A methionine on a loop of the target, a DUF2147 domain-containing protein from Alphaproteobacteria, lay among side chains from CDR1 and CDR2 of a 115-residue nanobody. Elsewhere in the site, CDR3 met a hydrophobic patch, and charged residues paired across the interface. All structures and binding effects described here were computed rather than measured, so they may be mistaken.

Target sequence: MKPCSLPIAAASLLALCWPAAASAEPYYGLWRNPKDSVRVRTHPCGARLCGTVEWANDKAKADAREGGTENLVGTELFRDFRPGKNDIWRGKVFVPDMNKTFSGTLTVTDGGGTLRARGCLFAGVGCKSQYWTRIDEAAPR

Starting nanobody: QLQLVESGGGLVQAGGSMRLSCAASRNIYDKIVGWHRQAPGKQRELVAKIFFELTLYADSVKGRFTISRDNTKNTVYLQMNSLKVEDTAVYYCAAKEVFDSNYYWGQGTQVTVSS

The predicted pose of the binder on its target:
């Protein structure tokens, strides 16, 4: 990439490019579900992609407990995702309310603003997609 | 707005059977749909829920109750067998989206099990 090469002295250009070098992969970030009852942080987990609940409202916590998940915050909802064809990541989605894990895919769309999570019970049966919205994060505090 | 209407409750002798129905005003195939019950003086508790082909039951009803659905009628059923006096309660149908905290509740149907 030749991001800052065109006009200026190398030392100055290196300093000017610092903030851009902090960008994470398109799949990393903080995402909220459609009703903003659960917020999931996607992060590396070894060579894979995982998503861990960072925040949830009290009702979502109660629903998870009803299904057998005592501590929803800190639970991995997106598990063992690996890159596949056409920039689609494949792995498992845990649904605490039902205490079940589905095969799933994750795709980032809308210029990085939307995470489409699709889960299927098996072999394309019992499929549902949800569209999670990226929460914009300021520079580290 | 999704509306849920329960029916099928009534009086039944212990050891008997009863089937509850929950009719939805629109498609509920991809929602978590369940039955909860509340006995007098007690908190509302989960009885059973269904999501696609997955089911989950409270320990107190396993082996006696079966949740099922008919997607052509947007209806979820609770078949209750081997009823006990302690199954006496108002039974509510509830539905929500996966990961959503907003339940849609029916108005409830009374089930009374006499000895």
């Amino acid at each position: 990439m030749k991001p800052c090469s065109l006009p200026i002295a190398a030392a100055s250009l290196l300093a000017l490019c610092w903030p851009a070098a902090a960008s994470a992969e398109p799949y990393y970030g903080l995402w909220r579900n459609p009703k903003d009852s659960v917020r999931v942080r996607t992060h590396p987990c070894g060579a894979r992609l995982c998503g861990t609940v960072e925040w949830a409202n009290d009702k979502a916590k109660a629903d998870a407990r009803e299904g057998g998940t005592e501590n929803l915050v800190g639970t991995e909802l997106f598990r063992d995702f690996r890159p596949g064809k056409n920039d689609i990541w494949r792995g498992k989605v845990f649904v605490p309310d039902m205490n079940k894990t589905f095969s799933g895919t994750l795709t980032v769309t809308d210029g990085g603003g939307t995470l489409r999570a699709r889960g299927c019970l098996f072999a394309g049966v019992g499929c549902k997609s949800q569209y999670w919205t990226r929460i914009d994060e300021a520079a580290p505090r | 707005q999704l509306q849920l209407v329960e029916s099928g409750g009534g009086l039944v002798q212990a050891g008997g059977s009863m089937r509850l129905s929950c009719a939805a005003s629109r498609n509920i195939y991809d929602k978590i749909v369940g039955w909860h019950r509340q006995a007098p003086g007690k908190q509302r508790e989960l009885v059973a829920k269904i999501f696609f082909e997955l089911t989950l039951y409270a320990d107190s009803v396993k082996g006696r109750f079966t949740i099922s659905r008919d997607n052509t009628k947007n209806t979820v059923y609770l078949q209750m067998n081997s009823l006990k006096v302690e199954d006496t309660a108002v039974y509510y149908c509830a539905a929500k989206e996966v990961f959503d905290s907003n339940y849609y509740w029916g108005q409830g149907t009374q089930v009374t099990v006499s000895s």

Residues are numbered sequentially along each chain, not by an antibody scheme, and that methionine is the target's M98. Each mutant was made from the running best, initially the starting nanobody, and compared with it.

Per the model, binding after Y103P moved neither up nor down. In CDR3, the tyrosine had rested against the target's K59 and D63 and hydrogen-bonded to D63, whereas proline made no lasting contact. A salt bridge appeared between binder D100 and target K35, so the tyrosine's contacts were probably either dispensable or compensated. The substitution was not kept.

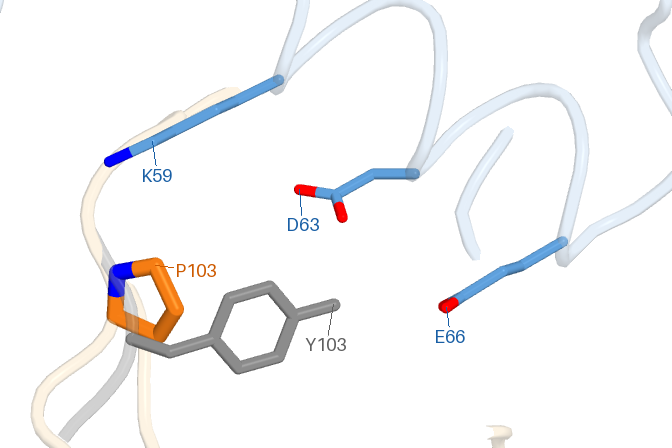
Y103P is shown with target K59, D63 and E66, with the old side chain gray, the new one orange and the target's residues blue. Here and below, any dashes link polar atoms that lie close in one sampled model; the text goes by what most predictions agree on, which may be fewer bonds.

The substitution V98W was made in CDR3, and the predicted outcome was a decline in binding. Tryptophan kept valine's packing against target V95 and K128 and reached G119, but the backbone hydrogen bond to Q130 disappeared. Binder I32, F52 and K96 also lost some packing, suggesting that the bulky ring unsettled the wider interface. Valine stayed.

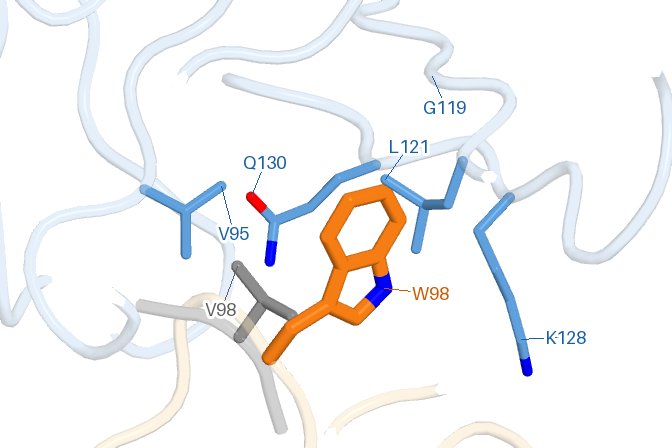
V98W is shown with target V95, G119, L121, K128 and Q130.

Binding was evaluated for F51V, which was predicted to hurt it. This CDR2 phenylalanine had touched both M98 and F102 of the target, while the shorter valine reached only M98. Other contacts shifted in both directions, but the simplest inference was that the ring was needed to span these hydrophobic side chains. Phenylalanine was retained.

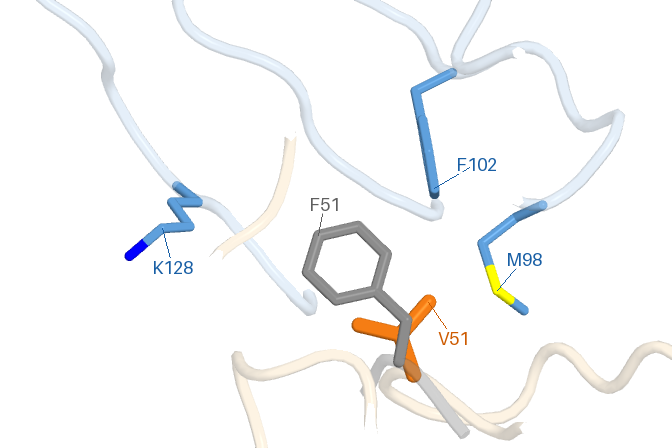
F51V is shown with target M98, F102 and K128.

Set against the running best, the S101R mutant was expected to bind far more weakly. The CDR3 serine had hydrogen-bonded to target N57 and lain against K59. Arginine gave up that bond, added contact with target S37 and formed a salt bridge to D63, against which binder K96 and Y103 no longer packed. The new charge pair apparently could not repay putting a long side chain where a small polar one had fitted, and the mutant was dropped.

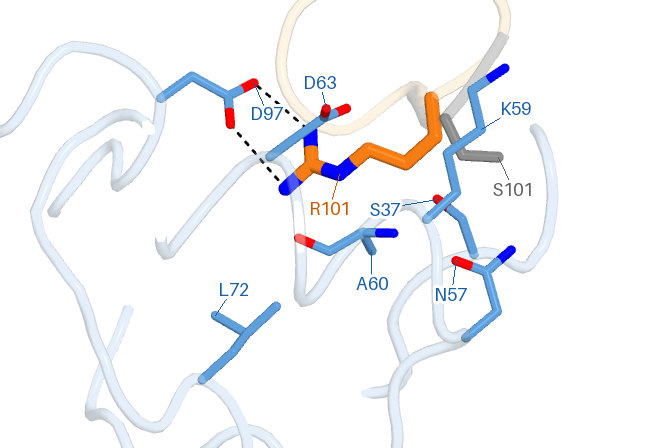
S101R is shown with target residues including S37, N57, K59 and D63.

Modelled binding moved upward after F99Y. Tyrosine preserved this CDR3 position's backbone hydrogen bonds to target N33 and S37, along with its packing against L77, V95 and W132. It added contact with P96 and a hydrogen bond to the backbone of F94. The hydroxyl plausibly satisfied a polar group within an otherwise greasy patch, outweighing some packing lost by binder F52, K96 and V98. This mutant became the running best.

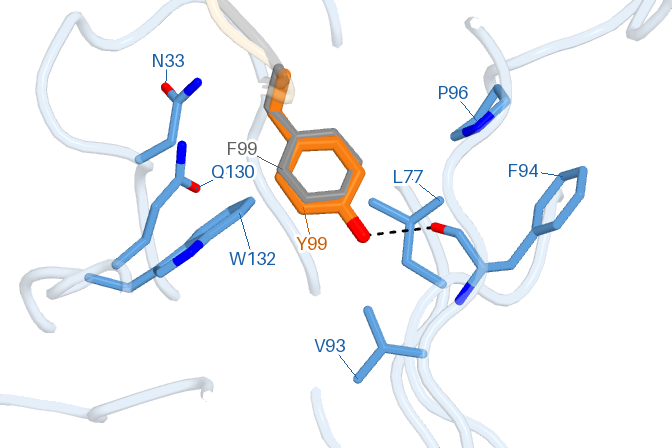
F99Y is shown with target residues including N33, L77, F94, P96 and W132.

With Y99 carried forward, T55V was introduced, and predicted binding did not change. Threonine and valine are similar in shape, and at this CDR2 position both only grazed target M98. Binder F52 regained contact with target K128 to no evident benefit, so threonine remained.

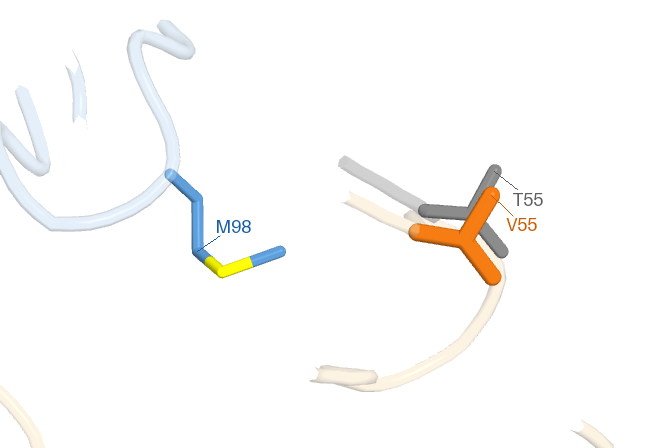
T55V is shown beside target M98.

When F52P was evaluated, it hurt computed binding severely. The CDR2 phenylalanine had lain against target G126, where the absence of a side chain can let a ring approach the backbone. Proline touched target L121 instead, as did binder Y29, while binder L54 lost its hold on that leucine. Both removing the ring and constraining the loop could have contributed, and the substitution was discarded.

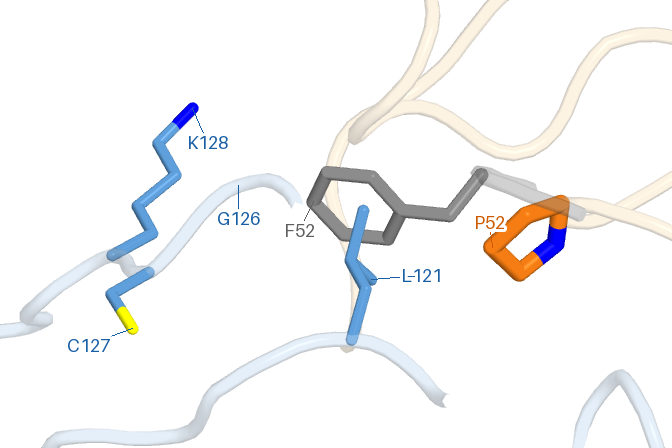
F52P is shown with target L121, G126, C127 and K128.

Compared with the running best, the E97W mutant was predicted to bind much more weakly. Glutamate in CDR3 had formed a salt bridge with target K128, whereas tryptophan merely brushed Q130. Trading a charge pair for a large ring with almost nothing to rest on probably explained the loss, which new contact between binder F52 and target L121 did not rescue. Glutamate stayed.

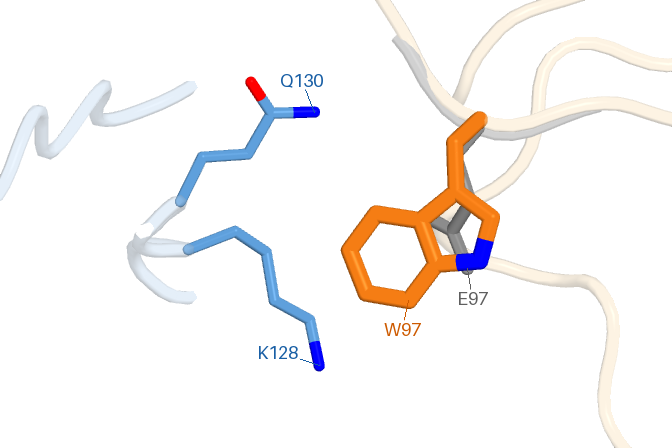
E97W is shown with target K128 and Q130.

In the model, binding moved downward after D30T. This CDR1 aspartate had also formed a salt bridge with target K128. Threonine still touched the lysine but offered no negative charge, suggesting that proximity alone was not enough and that K128 favored acidic partners from both CDR1 and CDR3. Aspartate was kept.

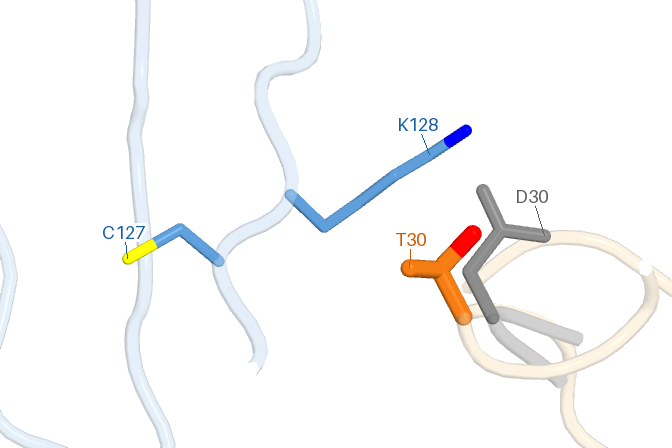
D30T is shown with target C127 and K128.

The binder next received E53D, with no change in predicted binding. Either acid at this CDR2 position made only glancing contact with target L121. Binder F52 gained packing against target C127 and K128, and binder S101 gained a backbone hydrogen bond to target K59, a reminder that added contacts need not improve a design. The running best stood.

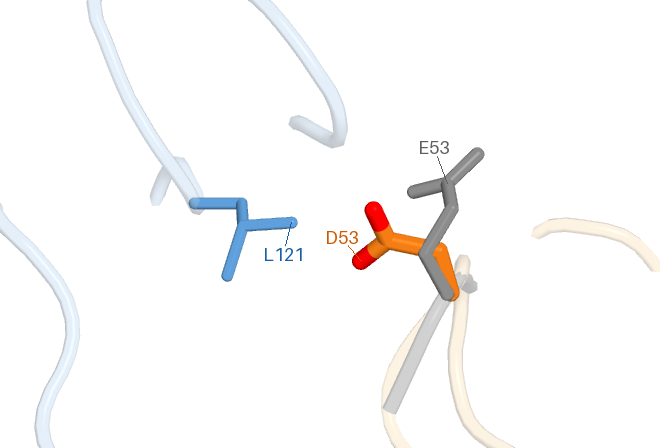
E53D is shown beside target L121.

Evaluation of F52Y indicated that it would hurt modelled binding. Like proline before it, tyrosine left target G126 for L121. The hydroxyl that had helped at binder position 99 found no hydrogen-bond partner on the target here, and it may have pushed the ring from its preferred seat. The mutant was set aside.

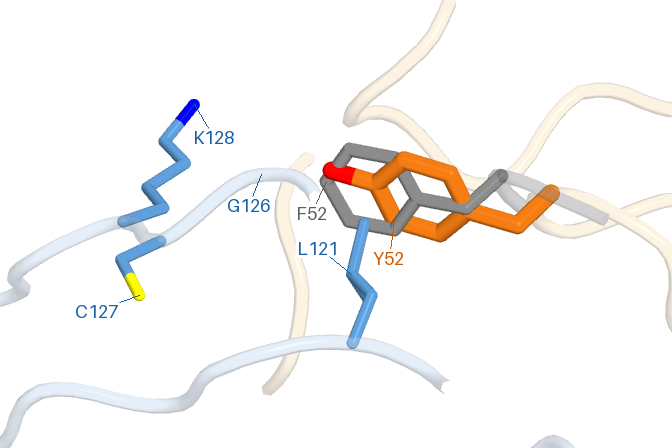
F52Y is shown with target L121, G126, C127 and K128.

The F52N mutant, in turn, was expected to bind far more weakly than the running best. Asparagine also exchanged target G126 for L121, and the salt bridge from binder E97 to target K128 was lost, although binder S101 picked up target A60. Since tyrosine had cost less than proline or asparagine, an aromatic ring seemed to matter, preferably a wholly nonpolar one. Phenylalanine remained.

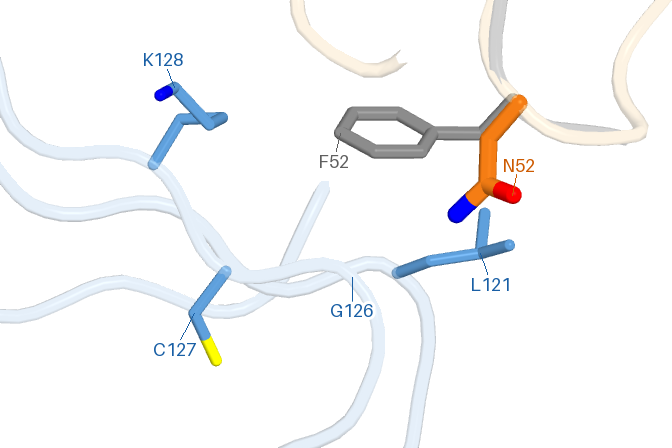
F52N is shown with target L121, G126, C127 and K128.

Predicted binding after Y99W moved downward. Tryptophan still hydrogen-bonded to target N33 and the F94 backbone and still lay against L77 and W132. However, it lost the backbone bond to S37 and traded V95 and P96 for F78, V93 and Q130. The larger ring apparently sat differently in the patch and matched it less well, so tyrosine was retained.

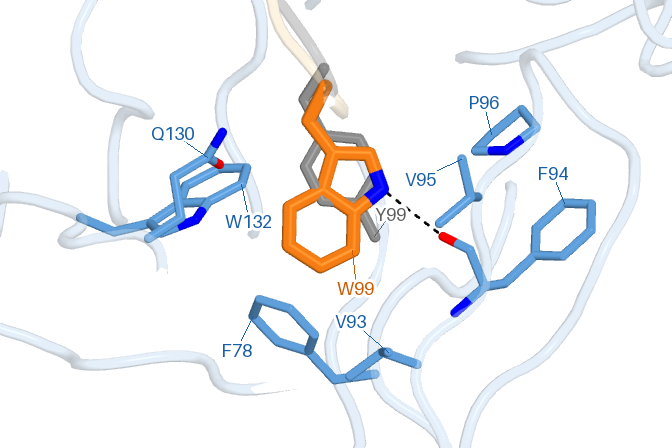
Y99W is shown with target F78, V93, F94, V95, P96, Q130 and W132.

The substitution F51W was made in CDR2, and the computed outcome was a decline in binding. Tryptophan kept target M98 and F102 and added V95, so the contacts did not explain the result. With the smaller valine also unfavorable, phenylalanine may simply have had the best-fitting size of those tried, and it stayed.

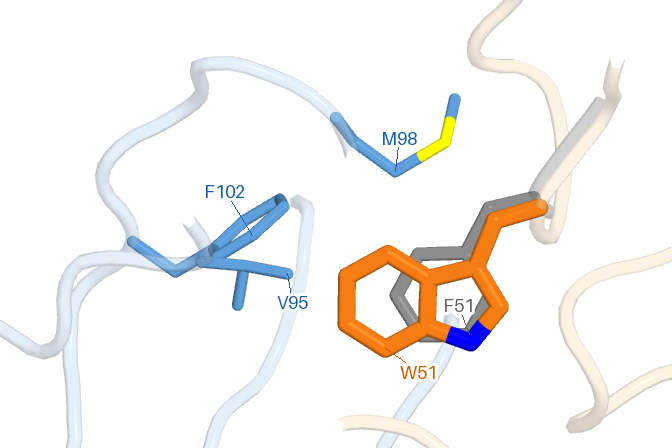
F51W is shown with target V95, M98 and F102.

Binding was evaluated for K49N, which was predicted to help it. Asparagine gave up this CDR2 lysine's salt bridge with target E66 but preserved the hydrogen bond to the D97 backbone and the packing against M98. The binder's framework residue L46 gained a backbone hydrogen bond to E66, while binder E53 and S101 settled against target L121 and A60, respectively. The shorter, neutral side chain may have allowed a closer fit, or avoided the cost of stripping water from a charge. This mutant became the running best.

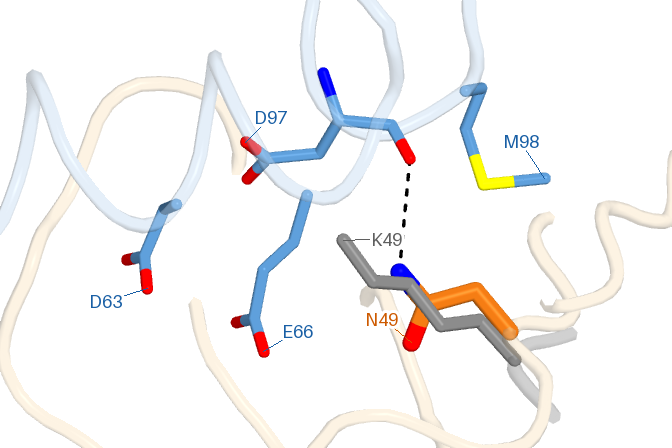
K49N is shown with target D63, E66, D97 and M98.

The best design overall was K49N+F99Y, which was predicted to bind far better than the starting nanobody, with a confidently modelled interface.

Final nanobody: QLQLVESGGGLVQAGGSMRLSCAASRNIYDKIVGWHRQAPGKQRELVANIFFELTLYADSVKGRFTISRDNTKNTVYLQMNSLKVEDTAVYYCAAKEVYDSNYYWGQGTQVTVSS

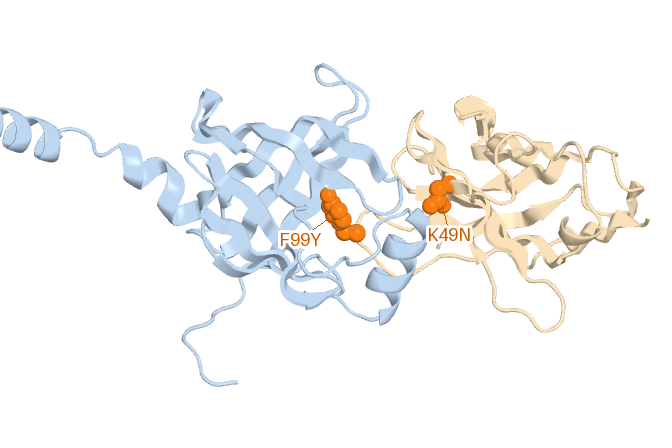
The whole final complex is shown with the target pale blue, the binder pale orange and the side chains changed by K49N+F99Y as orange spheres.

Taken together, the predictions favored a binder with closely fitted aromatic rings: tyrosine at 99 to cover the target's L77, V95 and W132 and bond to the F94 backbone, phenylalanine at 51 across M98 and F102, and phenylalanine at 52 against G126. They also favored acidic side chains at binder positions 30 and 97 to pair with target K128. Compact residues were preferred at binder positions 49, 98 and 101, where asparagine, valine and serine made hydrogen bonds to target D97, Q130 and N57, respectively.

Binder positions 53, 55 and 103 each tolerated the one substitution tried, while I32, L54, L56 and K96 contacted the target but went untested. The predictions argued against extra bulk at 51, 98 or 101, tryptophan at 99, removing the ring at 51 or 52, adding a hydroxyl at 52, and giving up either acid facing the target's K128.